# Shaping a minibinder against the ribosomal silencing factor RsfS

Our target is RsfS from Gammaproteobacteria: MQGKALQDFVIDKIDDLKGQDIVAIDVHGKSSITDCMIICTGTSTRHVMSIADHVVQESRAAGMLPLGVEGEAAADWIVVDLGDVMVHVMQEESRRLYELEKTLELMREVAAGGRWHQNAGLGTDRL

Our starting design is an 89-residue minibinder: SGPFAAVLRMMRLMFSVFGRKSLRQHPDADSRDLVRKLDAAADRAERQLRRIAEAGDDDADEKSLAVLKDLWSESNDIVDDYKAKLRAR

The predicted pose of the binder on its target:
């Protein structure tokens, strides 16, 4: 399972456990480690762990290898690497602190050779 | 601390996940080299960001963004080189 089908699969598994604020960011051609980053919010450390574990287990059952997982110990931000898709499961507090989706949008522009300038900062605005 | 440290942590986490997965799949010298190079690049960028923040020049933000742009590019080059080594094997 690859590309769009993998993205849809991942979103479905996050939805199974009521993961919130799901965002998919296309980084194809701009990142060597993945094509798409999917970000979602868990309401607690336990919820973050449950979502990430569900994605991992369902991905293994569907035969998706290799798998990478990091951040499980603190569980404020868990990353699951499925190859074509990299999943970020975050607590709301961590998601606000790092402003991950805005940062990734800016990194896409940086990777394309554009300057990181103007109001494209890392705040809560258009940043 | 701050938005540049957050971007650095994001890059370090993403490339670390890729590196650890690769090393688990291929516990060999090429995969150890991948992890070492990724970590070294991130460590250099962190030191550069710290020095820029300490200097406090008017163009600190622009310099910090340039460091992160270079880290992103270097990290992807390291990964691409590793993938090329795997394909040649």
């Amino acid at each position: 399972m690859q590309g769009k089908a993998l993205q849809d699969f991942v979103i479905d598994k996050i939805d199974d456990l009521k993961g919130q604020d799901i965002v998919a960011i296309d980084v194809h051609g701009k990142s060597s480690i993945t094509d798409c980053m999917i970000i979602c919010t868990g309401t607690s450390t336990r919820h973050v762990m449950s979502i990430a574990d569900h994605v991992v287990q369902e991905s293994r059952a569907a035969g998706m290898l290799p798998l990478g997982v990091e951040g499980e110990a603190a569980a404020d931000w868990i990353v699951v690497d499925l190859g074509d898709v990299m999943v970020h499961v975050m607590q709301e507090e961590s998601r606000r602190l790092y402003e991950l989706e805005k940062t990734l949008e800016l990194m896409r522009e940086v990777a394309a050779g554009g300057r990181w300038h103007q109001n494209a900062g890392l705040g809560t605005d258009r940043l | 601390s701050g938005p540049f440290a957050a971007v650095l942590r994001m890059m370090r986490l993403m490339f670390s996940v890729f590196g650890r997965k690769s090393l688990r799949q291929h516990p060999d010298a090429d995969s150890r080299d991948l992890v070492r190079k990724l970590d070294a690049a991130a460590d250099r960028a962190e030191r550069q960001l710290r020095r820029i923040a300490e200097a406090g020049d008017d163009d600190a933000d622009e310099k910090s963004l340039a460091v992160l742009k270079d880290l992103w590019s270097e990290s992807n080059d390291i990964v691409d080189d590793y993938k090329a080594k795997l394909r040649a094997r």

Let's look at the site. The binder's first helix crosses target strands carrying hydrophobic Met37, Trp77, Val79 and Met86 and acidic Glu70 and Asp81. It also reaches helical Tyr98, Thr103 and Met107. The binder's third helix meets the target loop from Lys30 to Ile33.

Every structure and every shift in binding here comes from computation, with nothing measured. Each trial starts from the best design so far, which I'll call the parent. Replacements are always in the binder, and the partners they touch are always in the target.

## Trial 1: S16K

We begin with Ser16, in the first helix, which hydrogen-bonds to target Glu70. With lysine here, engagement with the target likely intensifies a great deal. Lys16 lies against Glu70, and the binder shifts, bringing Pro3 to target Glu99 and Lys102, and Phe4 to Leu106, while Met10 loses some partners. A long, positive side chain plausibly suits this acidic spot, though the shift may matter too. We keep S16K.

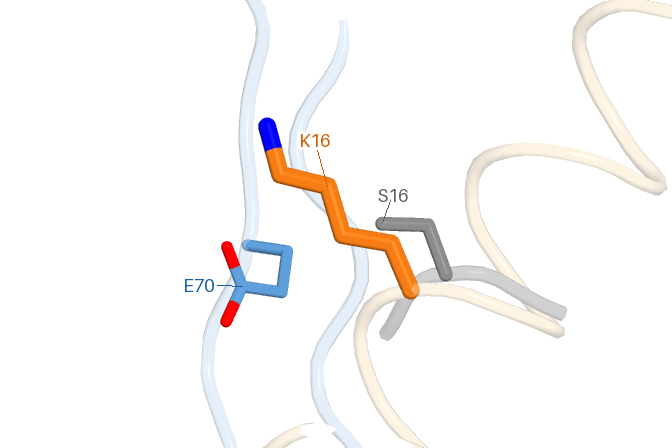
S16K beside Glu70, with the old side chain gray, the new one orange and the target blue. These views use one predicted model apiece and draw its polar contacts as dashes; the text goes by what most predictions agree on, which may be fewer bonds.

## Trial 2: R24K/N76M

Arg24, in the first helix, only grazes target Leu67 and Gly68. Asn76, in the third, hydrogen-bonds to the backbone of target Lys30 and Ser32. Against the parent, R24K/N76M likely loses heavily on binding. Lys24 has no lasting partner, and Met76 touches the loop without those bonds. I suspect the missing bonds, but this pair cannot separate the replacements. Neither stays.

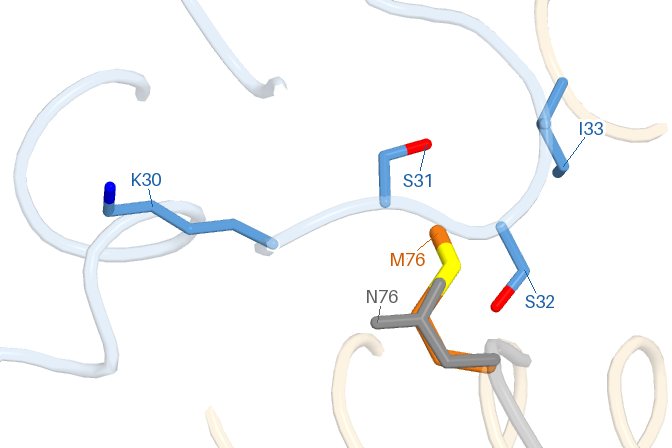
N76M with target Lys30, Ser31, Ser32 and Ile33.

## Trial 3: R20H

Arg20, in the first helix, forms a salt bridge with target Glu70. As a variant of the parent, R20H is predicted to be a far weaker binder. It cannot be placed reliably on the target, so its contacts are unknown. Histidine is shorter and mostly uncharged, and probably cannot sustain the bridge. The parent stands.

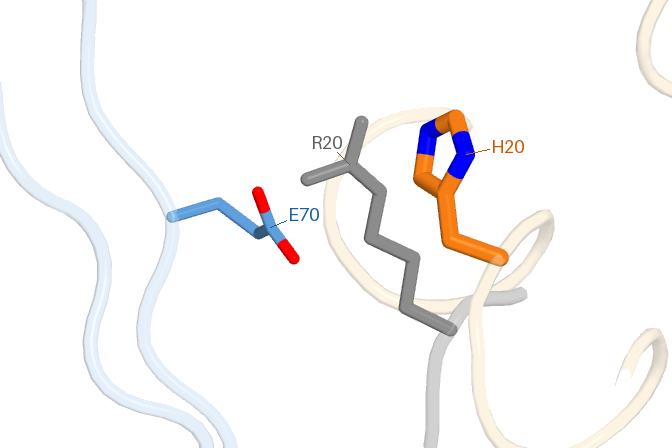
R20H laid onto the parent's pose, beside target Glu70.

## Trial 4: K21R

Next door, Lys21 makes a salt bridge with target Asp81. I'd call K21R a predicted winner for binding. Arg21 retains the bridge and adds contact with target Leu67. Its broad, flat end may fit this surface better than lysine's small tip. We carry K21R forward alongside S16K.

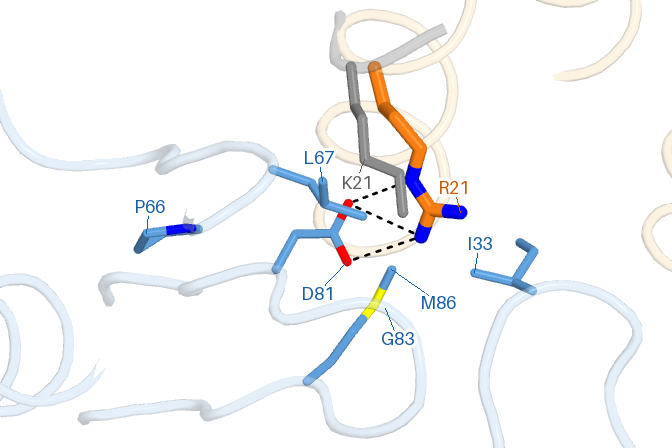
K21R among target residues including Pro66, Leu67 and Asp81.

## Trial 5: R20K

We return to Arg20 and its bridge to target Glu70. Upon R20K, the complex is expected to form about as readily. Lys20 preserves the bridge and adds a hydrogen bond to the backbone of target Val69. Either long, positive side chain seems adequate, and with no clear gain, the parent stays.

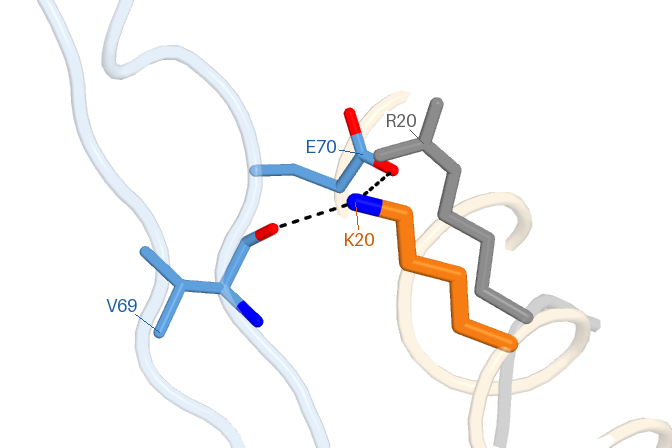
R20K with target Val69 and Glu70.

## Trial 6: P3R

Pro3, at the start of the first helix, rests against target Glu99 and Lys102. The P3R variant's engagement with the target likely fades. Arg3 touches Lys102, Thr103 and Leu106, while binder Val7 loses Thr103. Proline may start the helix better, and a positive charge near Lys102 may be unwelcome. We keep proline.

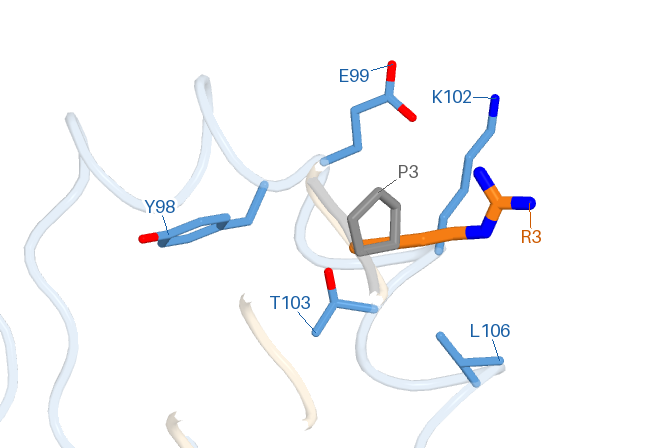
P3R with target Tyr98, Glu99, Lys102, Thr103 and Leu106.

## Trial 7: R21F

Arg21 touches target Leu67 and bridges to Asp81. Against the parent, R21F likely ties on binding. Phe21 gives up the bridge but still leans on Leu67. That suggests a broad packing surface can serve here without a positive charge. Arginine remains.

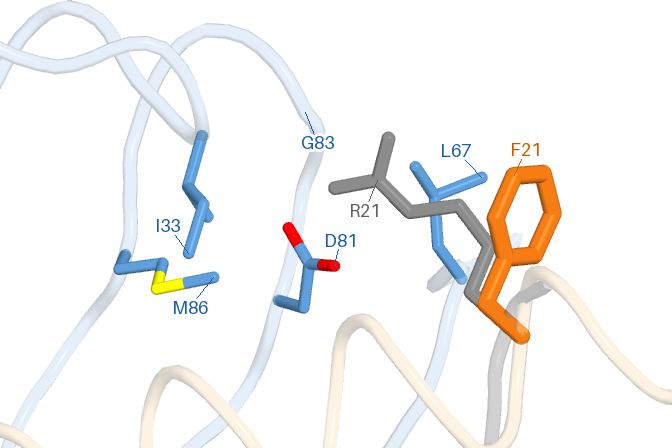
R21F among target residues including Leu67 and Asp81.

## Trial 8: R20S

Now serine replaces Arg20, the partner of target Glu70. This variant of the parent is computed to be a much weaker binder. As with histidine, no trustworthy arrangement of the complex emerges. Since lysine is tolerated, I infer that this position needs reach and positive charge, and serine offers neither. We discard it.

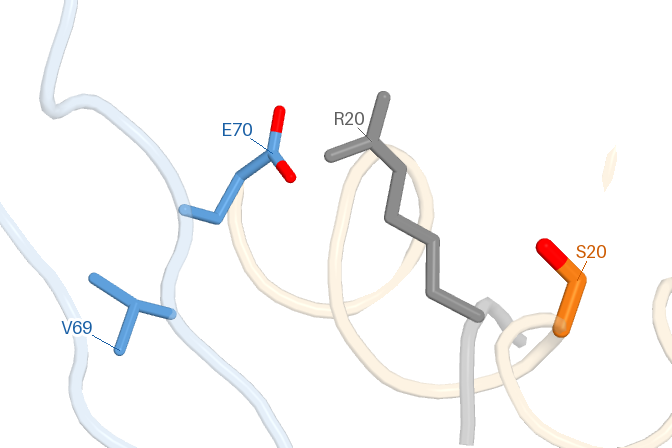
R20S laid onto the parent's pose, with target Val69 and Glu70.

## Trial 9: N76I

This time Asn76, bonded to the backbone of target Lys30 and Ser32, changes alone. I'd call N76I a heavy loser for predicted binding. Ile76 touches only Ser31, and binder Trp72 and Val79 also lose contacts with that loop. Isoleucine's side chain, like methionine's, cannot replace the amide's hydrogen bonds, which probably anchor the third helix. Asn76 stays.

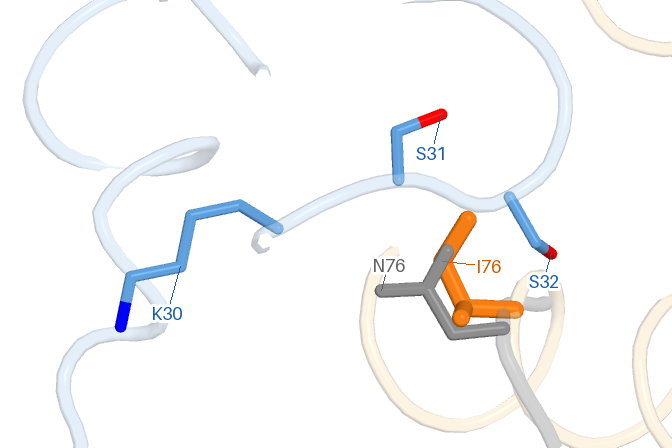
N76I with target Lys30, Ser31 and Ser32.

## Trial 10: V17A/R20K

Val17, midway along the first helix, touches target Glu70, Val79, Asp81 and Met86, while Arg20 bridges to Glu70. Upon V17A/R20K, the complex is predicted to form more readily.

Ala17 touches only target Val79, and Lys20 holds the bridge and bonds to the Val69 backbone. Binder Arg21 trades its Asp81 bridge for a hydrogen bond to the backbone of target Pro66. Because R20K alone ties with this same parent, V17A probably makes the difference, by itself or together with lysine. A smaller side chain may let the helix settle better. We keep both.

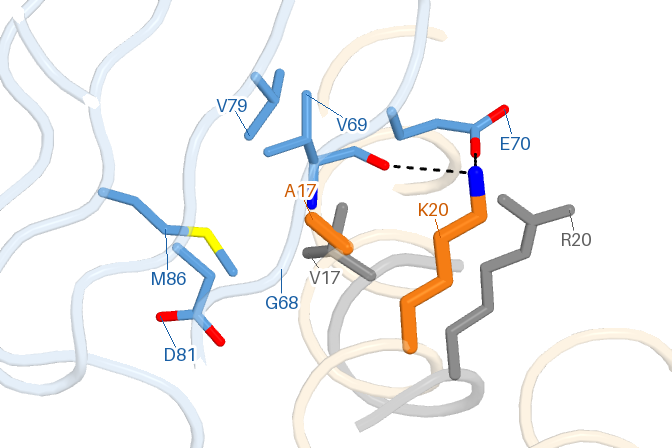
V17A/R20K with target Gly68, Val69, Glu70, Val79, Asp81 and Met86.

## Trial 11: F4Y/M14L

In the first helix, Phe4 contacts target Leu106, and Met14 contacts Met37 and Met86. The F4Y/M14L variant's engagement likely fades sharply. Tyr4 finds no consistent partner, Leu14 meets Ile33, Met37 and His88, and the binder shifts. The added hydroxyl or the branched leucine could disturb the fit, and we cannot tell which. Both are dropped.

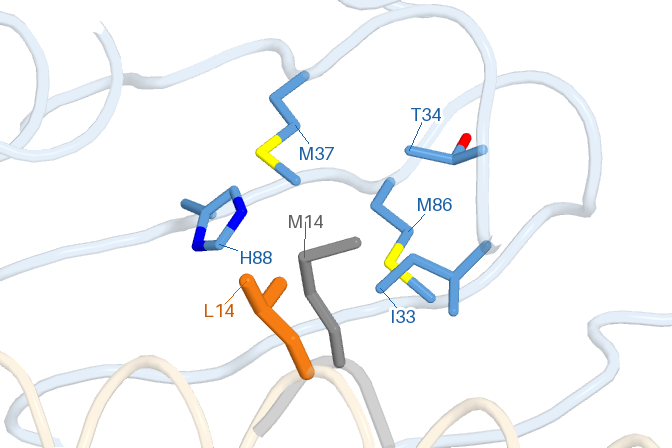
M14L with target Ile33, Thr34, Met37, Met86 and His88.

## Trial 12: M14E

Here only Met14 changes, where it sits against target Met37 and Met86. Against the parent, M14E likely draws level on binding. Glu14 retains both partners and hydrogen-bonds to target His88. That bond may offset the cost of putting a charge among hydrophobic residues. We stay with methionine.

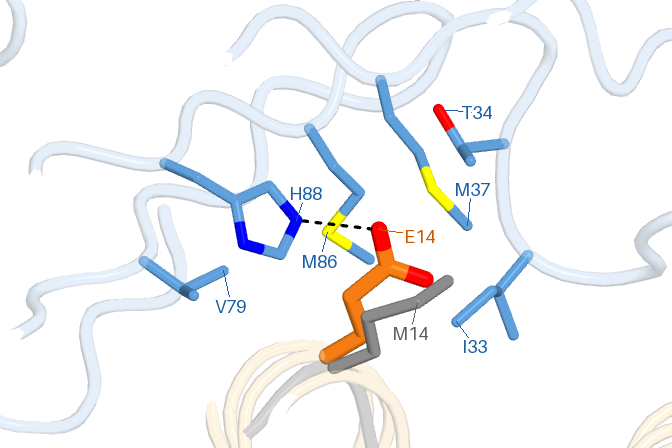
M14E among target residues including Met37, Met86 and His88.

## Trial 13: A6G

Ala6, early in the first helix, touches target Tyr98 and Thr103. As a variant of the parent, A6G is modelled as a stronger binder. Gly6 itself makes little contact, but binder Ser1 now meets target Leu97, Gly2 forms a backbone-to-backbone hydrogen bond with it, and the Pro3 backbone bonds to Thr103. Removing a methyl group seemingly lets the binder's tip draw closer. A6G joins the parent.

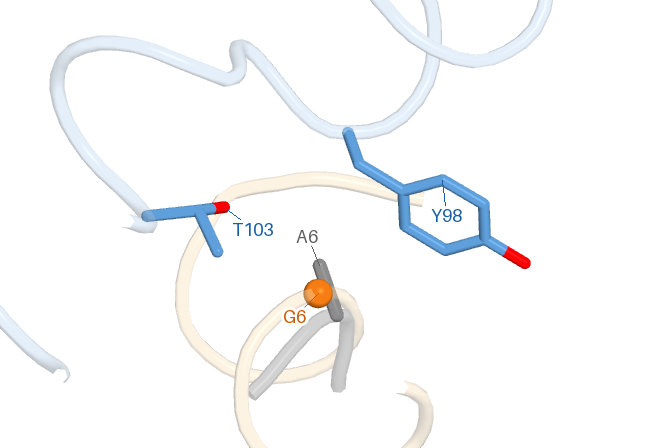
A6G with target Tyr98 and Thr103.

## Trial 14: L13Y

Leu13, in the first helix, nestles against target Glu70, Trp77 and Val79. I'd call L13Y a loser for predicted binding, by a wide margin. Tyr13 retains those partners, adds Gly71 and bonds to the Trp77 backbone, yet the binder's tip lets go of Leu97. The larger ring may prop up the helix, gaining local contacts at the expense of distant ones. Leucine stays.

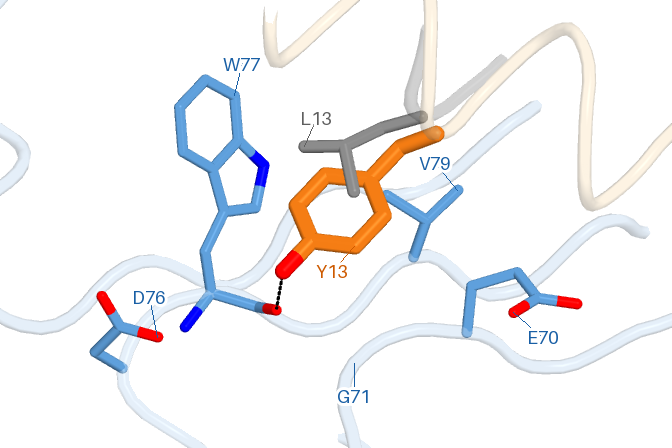
L13Y with target Glu70, Gly71, Asp76, Trp77 and Val79.

## Trial 15: K20R

Lys20 bridges to target Glu70 and bonds to the Val69 backbone. Upon restoring arginine, the complex is expected to form about as readily. Arg20 makes both interactions too, supporting the idea that these residues are interchangeable here. The parent keeps lysine.

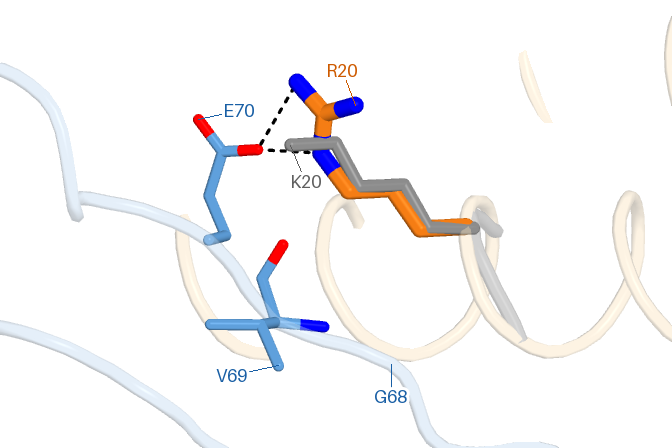
K20R with target Gly68, Val69 and Glu70.

## Trial 16: R21E

Arg21 now touches target Pro66, Leu67 and Asp81, and bonds to the Pro66 backbone. Against the parent, R21E likely loses on binding. Glu21 still reaches Pro66 and Leu67, but the bond and the Asp81 contact disappear. Since neutral phenylalanine is tolerated in an earlier parent, repulsion from Asp81 is a plausible cause. We retain arginine.

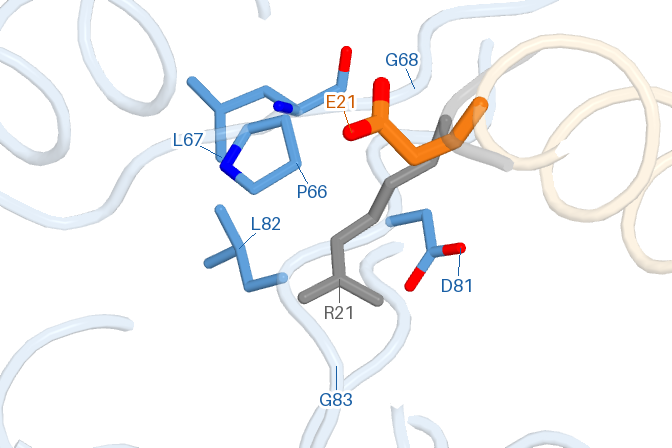
R21E among target residues including Pro66, Leu67 and Asp81.

## Trial 17: R9M/R24H

Both positions lie in the first helix. Arg9 bridges to target Asp76, touches Trp77 and hydrogen-bonds to Tyr98. Arg24 touches target Pro66 and bonds to the Leu67 backbone, near the like charge of Arg60. As a variant of the parent, R9M/R24H is predicted to bind about equally well.

Met9 still lies against Trp77 and Tyr98, and His24 touches Leu67, both without the polar bonds. Less repulsion from Arg60 and a restored bridge from binder Arg21 to Asp81 may compensate. Neither replacement is kept.

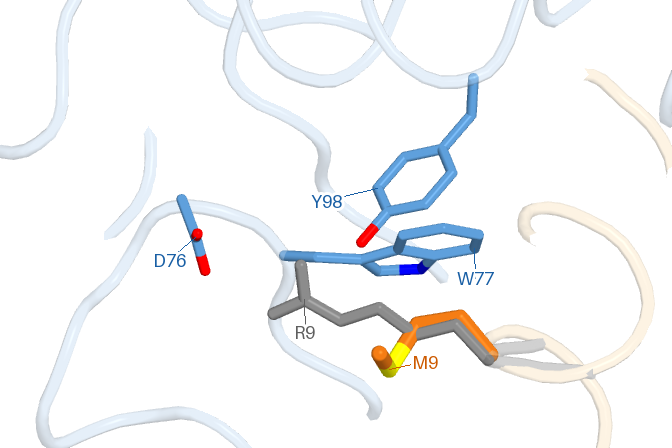
R9M with target Asp76, Trp77 and Tyr98.

## Trial 18: K69Y

Lys69, in the third helix, touches target Val110 and bridges to Glu109. I'd call K69Y neutral for predicted binding. Tyr69 exchanges those partners for Gly113, so either the bridge contributes little or the new contact makes up for it. The parent is unchanged.

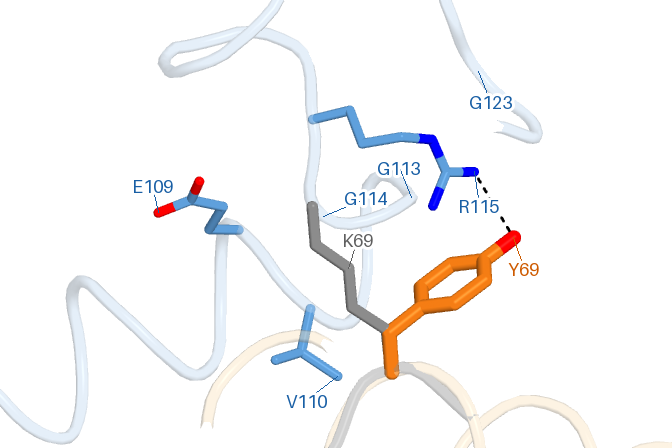
K69Y among target residues including Glu109, Val110 and Gly113.

## Trial 19: G2K/R21E

Gly2, in the binder's opening loop, shares a backbone hydrogen bond with target Leu97, while Arg21 contacts Pro66, Leu67 and Asp81. The G2K/R21E variant's engagement likely fades. Lys2 touches Leu97 without the bond, and Glu21 retains only Leu67. R21E alone is already unfavorable, so we cannot assign G2K any separate blame. We keep neither.

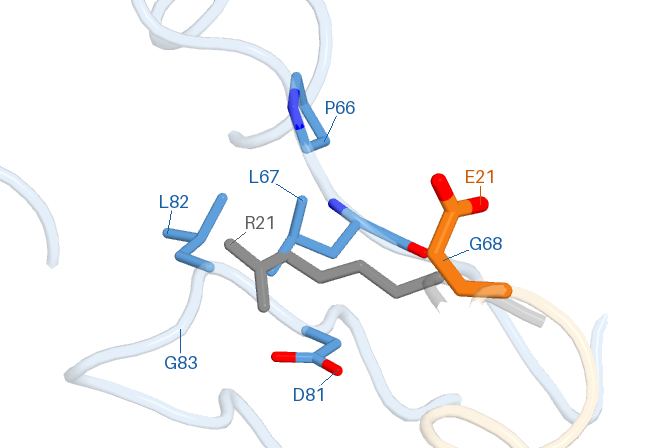
R21E with target Pro66, Leu67, Gly68, Asp81, Leu82 and Gly83.

## A6G/S16K/V17A/R20K/K21R

The best design overall carries these replacements and is predicted to bind far better than the start, with a confidently modelled interface.

Here is its sequence: SGPFAGVLRMMRLMFKAFGKRSLRQHPDADSRDLVRKLDAAADRAERQLRRIAEAGDDDADEKSLAVLKDLWSESNDIVDDYKAKLRAR

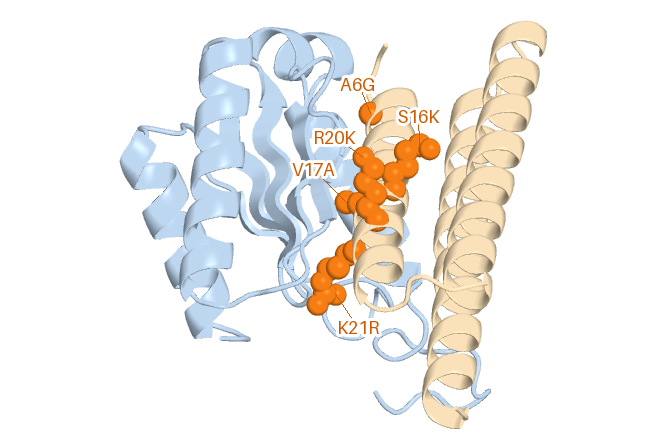
The whole final complex, with the target pale blue, the binder pale orange and the side chains that differ from the start as orange spheres.

So what does RsfS want from a binder? The predictions favor long, positive side chains facing target Glu70: lysine at binder position 16, and lysine or arginine at 20, where histidine and serine fare very poorly. At 21, they favor a broad side chain against target Leu67, either arginine or phenylalanine, and disfavor glutamate near Asp81. At 76, they favor asparagine bonding to the target loop's backbone over a hydrophobic substitute.

The modelled hydrophobic contact runs through binder Val7, Met10, Leu13, Met14 and Trp72, although only 13 and 14 are varied here. Position 14 tolerates glutamate, and 69 can do without its salt bridge. The predictions argue against tyrosine at 13, arginine in place of Pro3, and the F4Y/M14L pair.

Finally, they favor small residues where the first helix approaches the target, with glycine at 6 and, alongside Lys20, alanine at 17. Judge a replacement by how the whole binder sits, because a side chain that touches less can let its neighbors fit better.